User: The target is a DUF4219 domain-containing protein from Paspalum notatum var. saurae, possibly just one domain of it: MSTDRAPFFDGKGFPRWKVLMEAHLQAWGLDVWRVTKEGTRSNSARERQFDAIAKSTLLSSLRDDVFNRVFASPNAHELWKQIVENHEGSVDVANQKYHVLADELTSFKQFANESAHDMFSRLNTLVNEINNLGLKQVKMER

The starting design is an 89-residue minibinder: DDDDDDDFDDIEGARNDDDLGEKLKKLLKYLKIKLIIAEDALRIVEEKRRRGDDEDEEELERAEKYLKFAIKLLKIAKKIVKKLIKRFG

Folding the sequences together gives this model.
């Protein structure tokens, strides 16, 4: 039965933990996952039960420092949302940055009242953004 | 030395377009070097992932994704700089 121990989040590997926790909550029941993802649909006792199961599962699955940042959330939906927002940003930021930079490069042109020097400065800024995106991912600390 | 150089700080006051061609050629050289570095880094990350004995697999997956993005962008930037060199060089 899907009441086996929930995947524990130890602060590392958030994308894998997210997938496993979603599967765990779905295995509890589709309504348990639904209230986590979307929130309760009413104040019925049944909806509150689904929320309590999800909230209890999530809170018991977090390392203390993560727990301390999110434990005051009023329901499972807000708890899940806060956990995800706190940990997912780096992948979404990289995807967003790639698309913005790709669009800016492919449409790059001199503006109507722009000096050649200012155009070059903008191009150099875009190049620096590419460096920040990629080469900082190679661990070259120290 | 890719962090040290705000590379183009040695631009002096008002300069004409002749200097732009030289700066673009310098930037093209820089982009070629950065592309080599990024491709080498990607090969290293891909080898570590293929061996499968690194406990930082998720960090390596993220690094691979970011490096592939950067390589694609560097190739685009190189094309744009070559085009600008034809216009201003």
């Amino acid at each position: 039965m899907s009441t086996d121990r929930a995947p524990f989040f130890d602060g590392k590997g958030f994308p894998r933990w997210k997938v496993l926790m979603e599967a765990h909550l779905q295995a509890w029941g589709l309504d348990v996952w639904r209230v986590t993802k979307e929130g309760t649909r009413s104040n019925s006792a049944r909806e509150r039960q689904f929320d309590a199961i999800a909230k209890s599962t999530l809170l018991s699955s977090l390392r203390d420092d993560v727990f301390n940042r999110v434990f005051a959330s009023p329901n499972a939906h807000e708890l899940w949302k806060q956990i995800v927002e706190n940990h997912e940003g780096s992948v979404d930021v990289a995807n967003q940055k790639y698309h913005v930079l790709a669009d800016e490069l492919t449409s790059f042109k001199q503006f109507a009242n722009e000096s050649a020097h200012d155009m070059f400065s903008r191009l150099n800024t875009l190049v620096n953004e590419i460096n920040n995106l990629g080469l900082k991912q190679v661990k070259m600390e120290r | 030395d890719d962090d040290d150089d705000d590379d183009f700080d040695d631009i002096e006051g008002a300069r004409n377009d002749d200097d732009l061609g030289e700066k673009l050629k310098k930037l093209l050289k820089y982009l070629k070097i950065k592309l080599i570095i990024a491709e080498d880094a990607l090969r290293i990350v891909e080898e570590k992932r293929r061996r499968g004995d690194d406990e930082d697999e998720e960090e390596l997956e993220r690094a691979e994704k970011y490096l592939k993005f950067a390589i694609k962008l560097l190739k685009i930037a190189k094309k744009i700089v070559k085009k600008l060199i034809k216009r201003f060089g």

Where do they meet?

Model: Mainly the binder's second and third helices lie against a helical face of the target, from about Ser90 to Val138, that includes Tyr98, Leu105, Phe120, Val127 and Ile130. The structures are models, and every effect on binding described here comes from a computed score, with no experiment behind it.

User: The first candidate changes the binder's Asp7 to Asn, Glu58 to Ala and Lys65 to Arg. Only Lys65 reaches the target, grazing Val91. What happens?

Model: It scores about level with the start, which remains the best design so far. Arg65 rests more fully on the target's Val91 and Ala58 brushes its Asp65, apparently adding little.

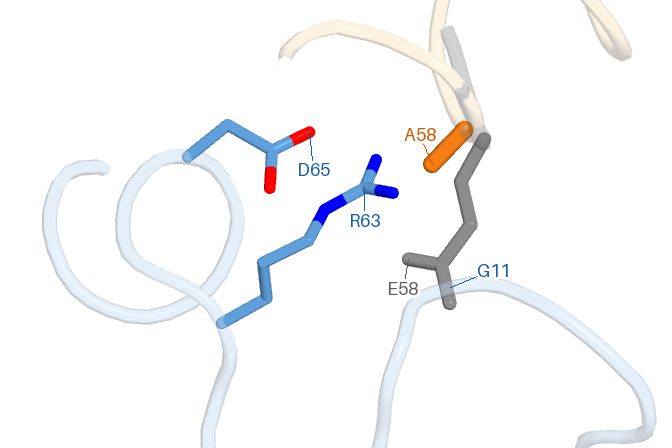
Glu58 to Ala near the target's Gly11, Arg63 and Asp65, with the old side chain gray, the new one orange and target residues blue. Throughout, dashed lines are the polar contacts of just the one model drawn; a bond that most other predictions lack is treated as absent in the text.

User: What about Phe8 to Tyr? The binder's phenylalanine lies against the target's Asn124.

Model: Predicted binding hardly changes. Tyr8 has no lasting contact with the target, so the original one is probably dispensable.

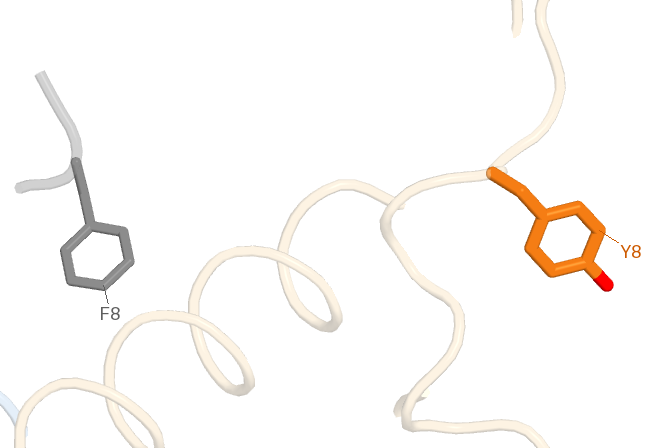
Phe8 to Tyr, with no target residue close enough to draw.

User: Next come Asp2 to Glu, Leu27 to Arg and Arg62 to Ala. Asp2 is free, Leu27 nestles against the target's Phe120, Leu123 and Val127, and Arg62 skims its Ser90.

Model: This candidate is predicted to bind more weakly. Arg27 gives up that packing for a hydrogen bond to the target's Asn124. A charge on a greasy patch is a plausible cause, though the other swaps may contribute.

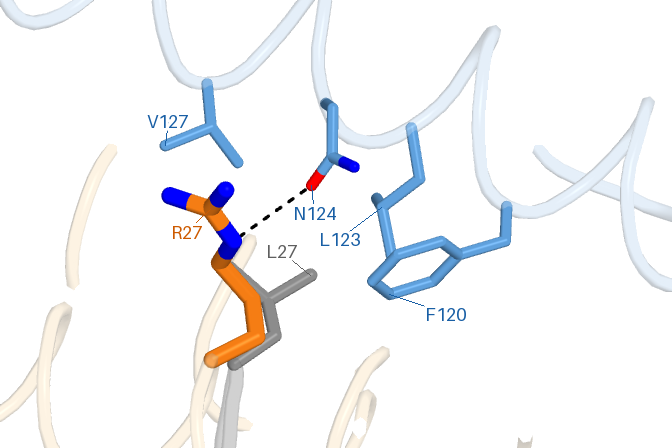
Leu27 to Arg beside the target's Phe120, Leu123, Asn124 and Val127.

User: And Glu58 to Gly, where the glutamate has no steady target contact?

Model: The score is much the same. The backbone of Gly58 hydrogen-bonds to the target's Asp65, and the binder's Lys48 forms a salt bridge with the target's Glu141, yet these bring no clear gain.

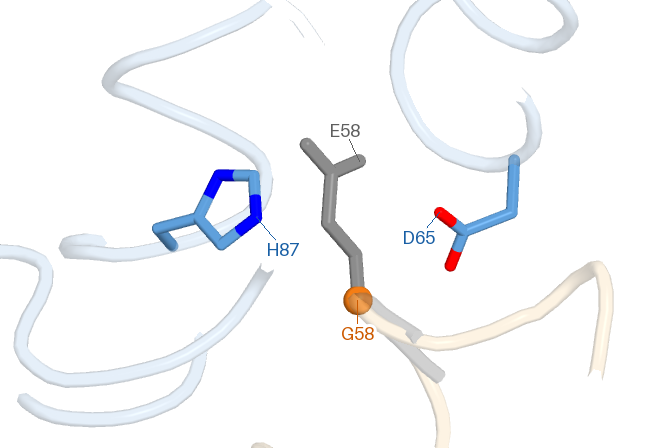
Glu58 to Gly with the target's Asp65 and His87.

User: Suppose Phe8 goes to Ala, Lys23 to Arg and Tyr66 to Asp. On the target, Phe8 touches Asn124 and Lys23 touches Phe120, while Tyr66 meets Ala94, Leu133 and Gln137 and hydrogen-bonds to the Ser90 backbone.

Model: Together they leave predicted binding about even. Arg23 keeps its partner, Ala8 has none, and Asp66 only grazes the target. Neither aromatic ring seems essential.

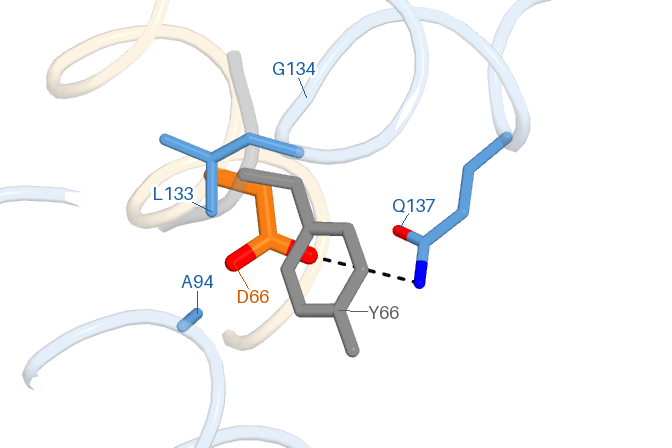
Tyr66 to Asp near the target's Ala94, Leu133, Gly134 and Gln137.

User: How does Lys34 to Ala fare? The lysine leans on the target's Leu135.

Model: It is predicted to diminish binding. Ala34 just brushes the target's Asn131, probably lacking the reach of lysine's long carbon chain. The previous candidate loses the same Leu135 contact at no net cost, however, so that explanation is incomplete.

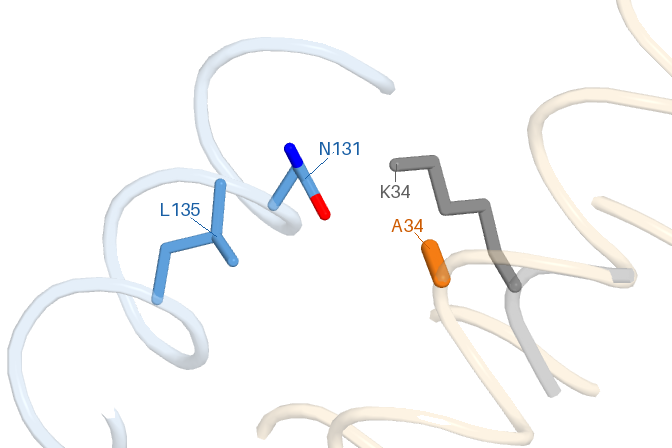
Lys34 to Ala with the target's Asn131 and Leu135.

User: Now take Phe8 to Leu, Ala77 to Trp and Phe88 to Ile. The old residues touch the target's Asn124, Leu105 and Met119, respectively.

Model: The candidate scores far below the start, and no reliable bound arrangement emerges. Tryptophan may be too bulky for the space alanine fills, but it isn't tested alone.

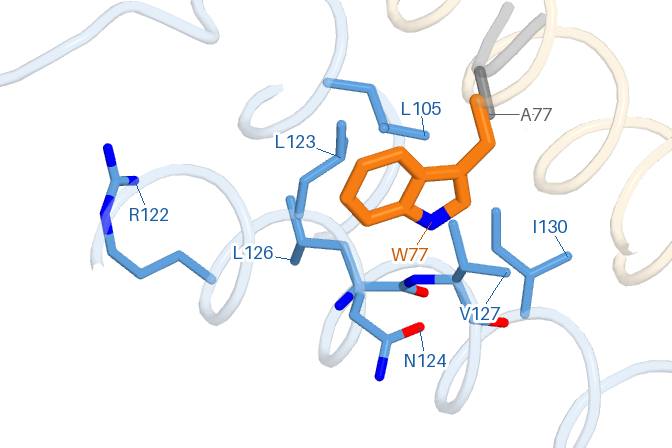
Ala77 to Trp among target residues including Leu105, Leu123, Val127 and Ile130.

User: What does Glu58 to Asn do at that unengaged binder position?

Model: It makes no real difference to the score. Asn58 skims several target residues, including Arg63 and Asp65. With alanine, glycine and asparagine all tolerated, the position looks permissive.

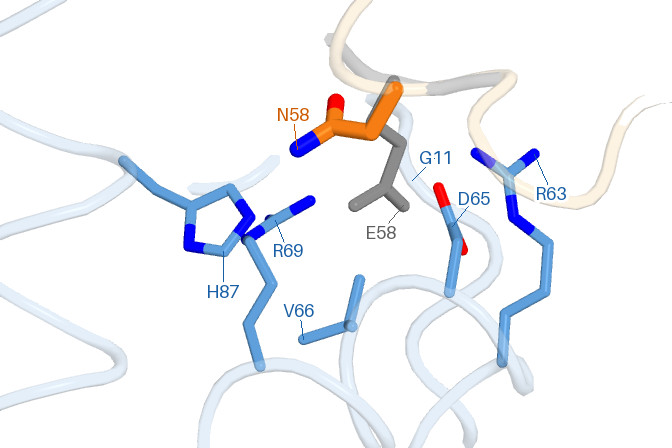
Glu58 to Asn near target residues including Arg63, Asp65, Arg69 and His87.

User: Consider Leu31 to Ala, Glu59 to Ser and Leu67 to Pro. The leucines contact the target's Val127 and Val138, respectively, and Glu59 has no steady partner.

Model: This one is predicted to bind far worse, and the model cannot place it with confidence. Proline may disrupt the binder's third helix, and alanine offers less hydrophobic surface, but their effects can't be separated.

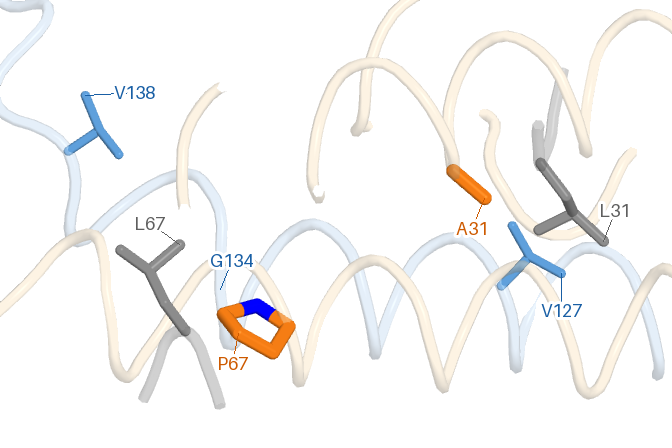
Leu67 to Pro and Leu31 to Ala with the target's Val127, Gly134 and Val138.

User: And Leu20 to Lys? The leucine sits against the target's Ala116 and Phe120.

Model: The swap is predicted to weaken binding. Lys20 reaches both partners, but the binder's Leu27 loses touch with the target's Phe120. This nonpolar spot probably suits a branched hydrocarbon better than a charged chain.

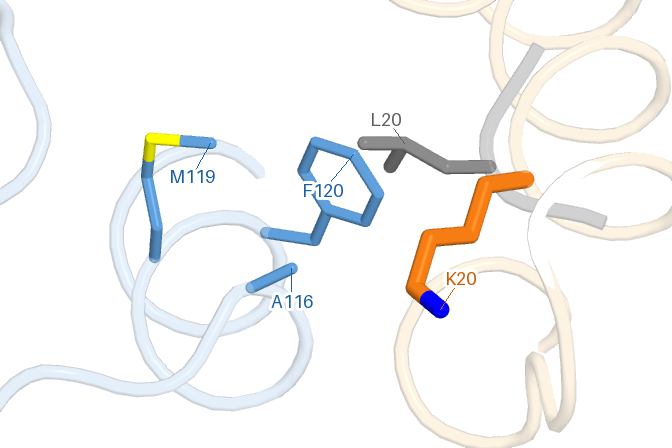
Leu20 to Lys beside the target's Ala116, Met119 and Phe120.

User: What about Ala63 to Arg? The alanine only just reaches the target's Gln137.

Model: It is predicted to boost binding, and this candidate becomes the best design so far. Arg63 itself still only grazes Gln137, so its own contacts don't explain the gain. The effect may be indirect: the binder's Ala70 and Leu74 now meet the target's Leu135, and its Ala41 meets the target's Val138.

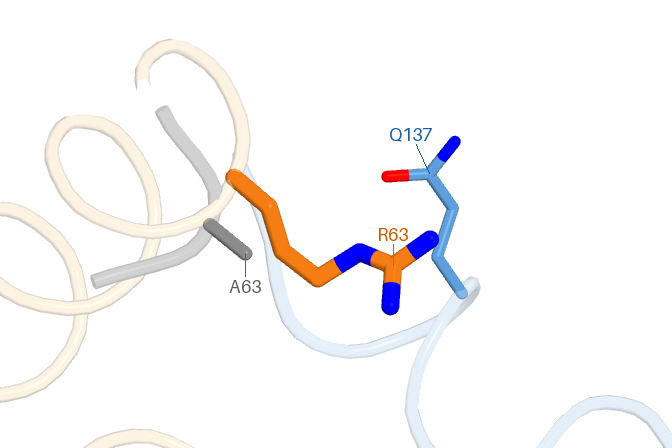
Ala63 to Arg with the target's Gln137.

User: With Arg63 kept, Asp7 goes to Glu, Leu20 to Gln and Lys72 to Val. In this model, Asp7 touches the target's Asn128 and pairs with its Lys136. Leu20 covers the target's Ala116, Met119 and Phe120, and Lys72 lies on its Tyr98.

Model: The result scores below the best design so far. Glu7 loses both contacts and Gln20 makes only glancing ones, while Val72 stays on Tyr98. No swap is isolated, but a polar residue at position 20 again accompanies a drop.

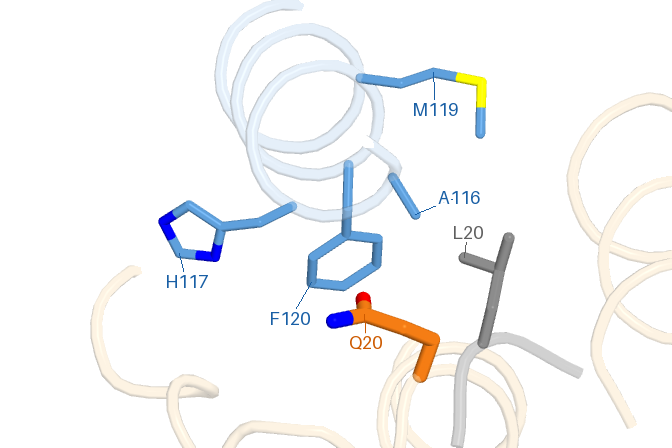
Leu20 to Gln near the target's Ala116, His117, Met119 and Phe120.

User: How about Leu27 to Tyr, on the target's patch of Phe120, Leu123 and Val127?

Model: Predicted binding holds steady, so leucine stays. Tyr27 keeps Phe120 and Val127 and hydrogen-bonds to the target's Asn124. The earlier arginine makes that bond too but loses the packing, which suggests the packing matters more.

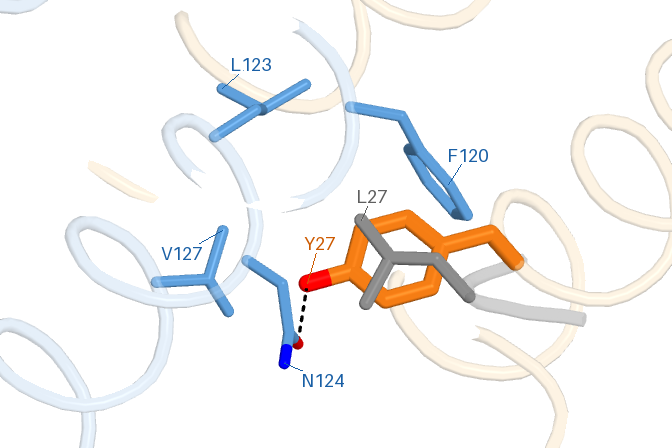
Leu27 to Tyr beside the target's Phe120, Leu123, Asn124 and Val127.

User: And Glu55 to Asp, in a binder loop with no steady target contact?

Model: The two score alike. Asp55 keeps the charge and likewise stays clear of the target.

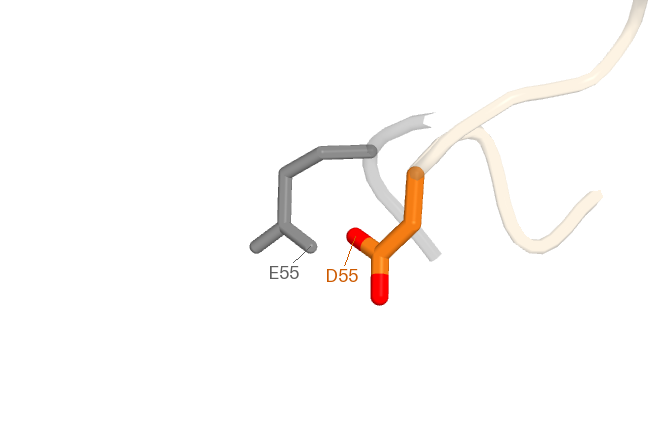
Glu55 to Asp, with no target residue near enough to show.

User: What follows from Leu73 to Ala? The leucine fits among the target's Tyr98, Leu101, Ala102, Leu105 and Ile130.

Model: The candidate is predicted to bind more weakly. The binder shifts, and Ala73 retains only Ile130. A methyl group probably leaves this hydrophobic pocket underfilled.

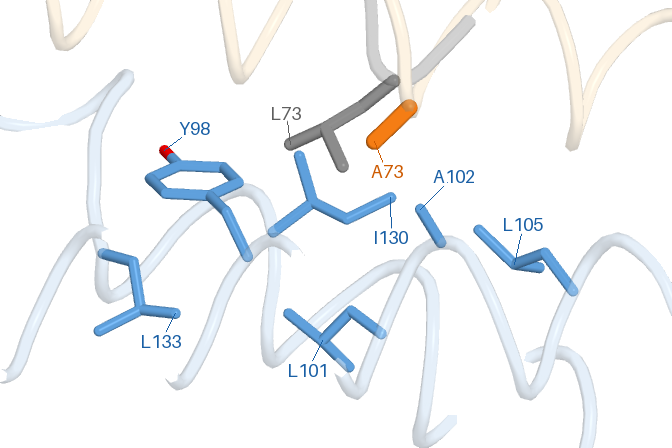
Leu73 to Ala among the target's Tyr98, Leu101, Ala102, Leu105, Ile130 and Leu133.

User: Take Lys23 to Val, Leu73 to Phe and Ala77 to Glu. Lys23 touches the target's Phe120, Leu73 fills that pocket, and Ala77 meets the target's Leu105.

Model: They are predicted to weaken binding greatly, leaving no trustworthy model of the complex. Phe73 could crowd the pocket, and Glu77 could bury a charge. Both candidates that enlarge Ala77 fall steeply, though each carries other swaps.

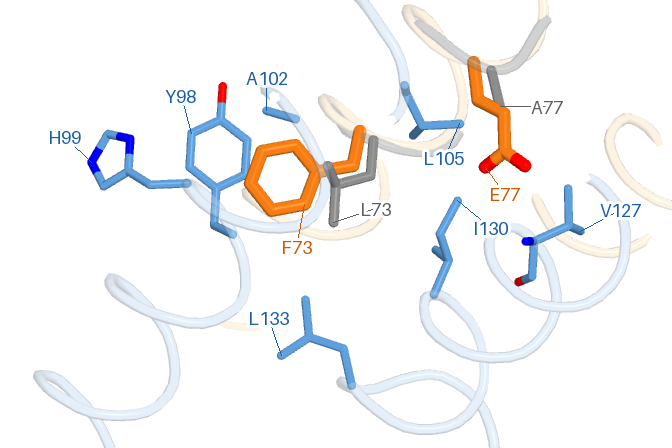
Leu73 to Phe and Ala77 to Glu among target residues including Tyr98, Leu105 and Ile130.

User: What about Ile11 to Leu? In the best design so far, the isoleucine touches the target's Ser121 and Asn124.

Model: The score barely moves. Leu11 holds no steady contact, another hint that this part of the binder's first helix contributes little.

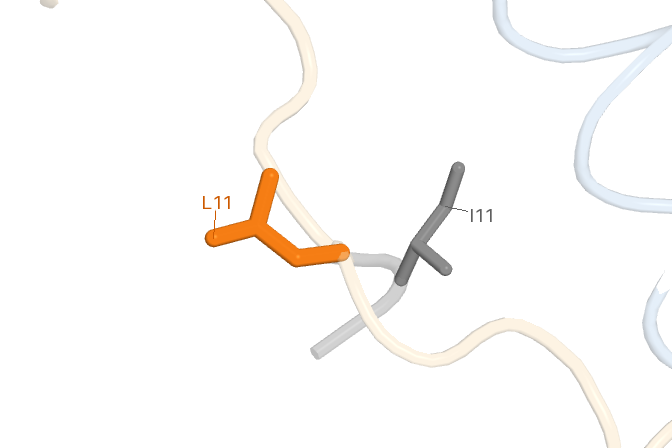
Ile11 to Leu, with no target residue within drawing range.

User: Now Asp6 goes to Glu, Tyr66 to Ile and Gly89 to Ser. Asp6 has a backbone hydrogen bond with the target's Asn131 and a salt bridge with its Lys139. Tyr66 bonds to the target's Ser90 backbone and touches its Ala94, Leu133 and Gly134. Gly89 is free.

Model: This candidate is predicted to bind more tightly and, with all three swaps, becomes the best design so far. Glu6 and Ser89 have no steady partners, and Ile66 keeps only Ala94. The binder's Arg62 and Ile76 gain the target's Val91 and Ala102, respectively. The third helix may seat better, but no single swap can take the credit.

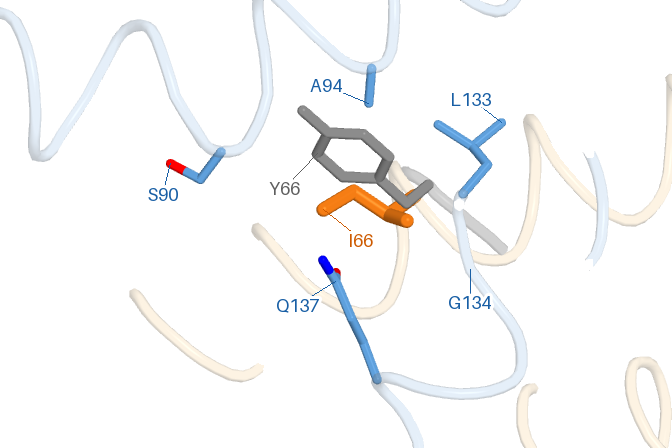
Tyr66 to Ile near the target's Ser90, Ala94, Leu133, Gly134 and Gln137.

User: On that design, what does Leu84 to Arg do? The leucine rests on the target's Phe108.

Model: It is predicted to bind worse. Arg84 leaves Phe108 for the target's Met119, which the binder's Phe88 no longer touches. Trading nonpolar packing for a charged group is the likely cost.

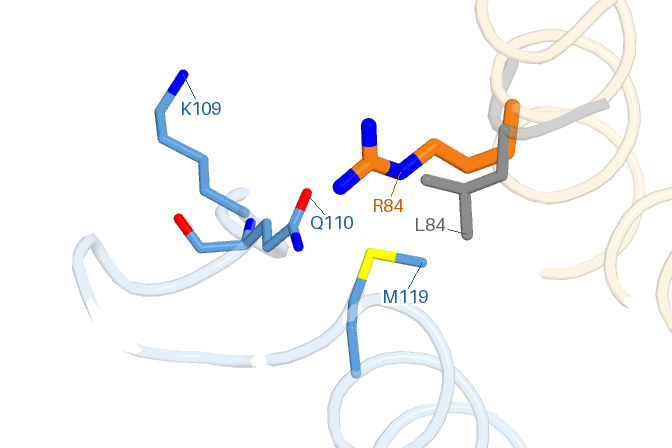
Leu84 to Arg with the target's Lys109, Gln110 and Met119.

User: Which design comes out best overall?

Model: The one carrying Asp6 to Glu, Ala63 to Arg, Tyr66 to Ile and Gly89 to Ser. It scores far above the start, and its interface is modelled with confidence.

Its sequence is: DDDDDEDFDDIEGARNDDDLGEKLKKLLKYLKIKLIIAEDALRIVEEKRRRGDDEDEEELERREKILKFAIKLLKIAKKIVKKLIKRFS

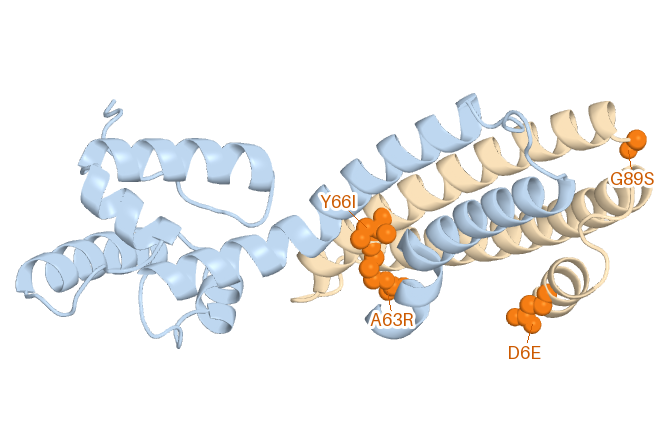
The final complex, with the target pale blue, the binder pale orange and the changed side chains as orange spheres.

User: So what does this target want from a binder?

Model: The predictions favor well-fitted hydrophobic packing from two helices. On the binder's second helix, that means leucine at 20 against the target's Met119 and Phe120, and leucine or tyrosine at 27 against its Phe120 and Val127. Lysine at 34 does better than alanine.

On the third helix, they favor leucine at 73 in the target's pocket around Tyr98 and Ile130, leucine at 84 on its Phe108, and probably a small residue at 77 by its Leu105. Arginine at 63 helps and ends up against the target's Glu141, while isoleucine at 66 belongs to a favorable combination. Binder positions 8, 11, 55 and 58 appear tolerant.

The changes to avoid are charges at binder positions 20 and 84 and shrinking Leu73. On evidence from combined swaps only, the predictions also disfavor arginine at 27, bulk or charge at 77, and proline within the third helix.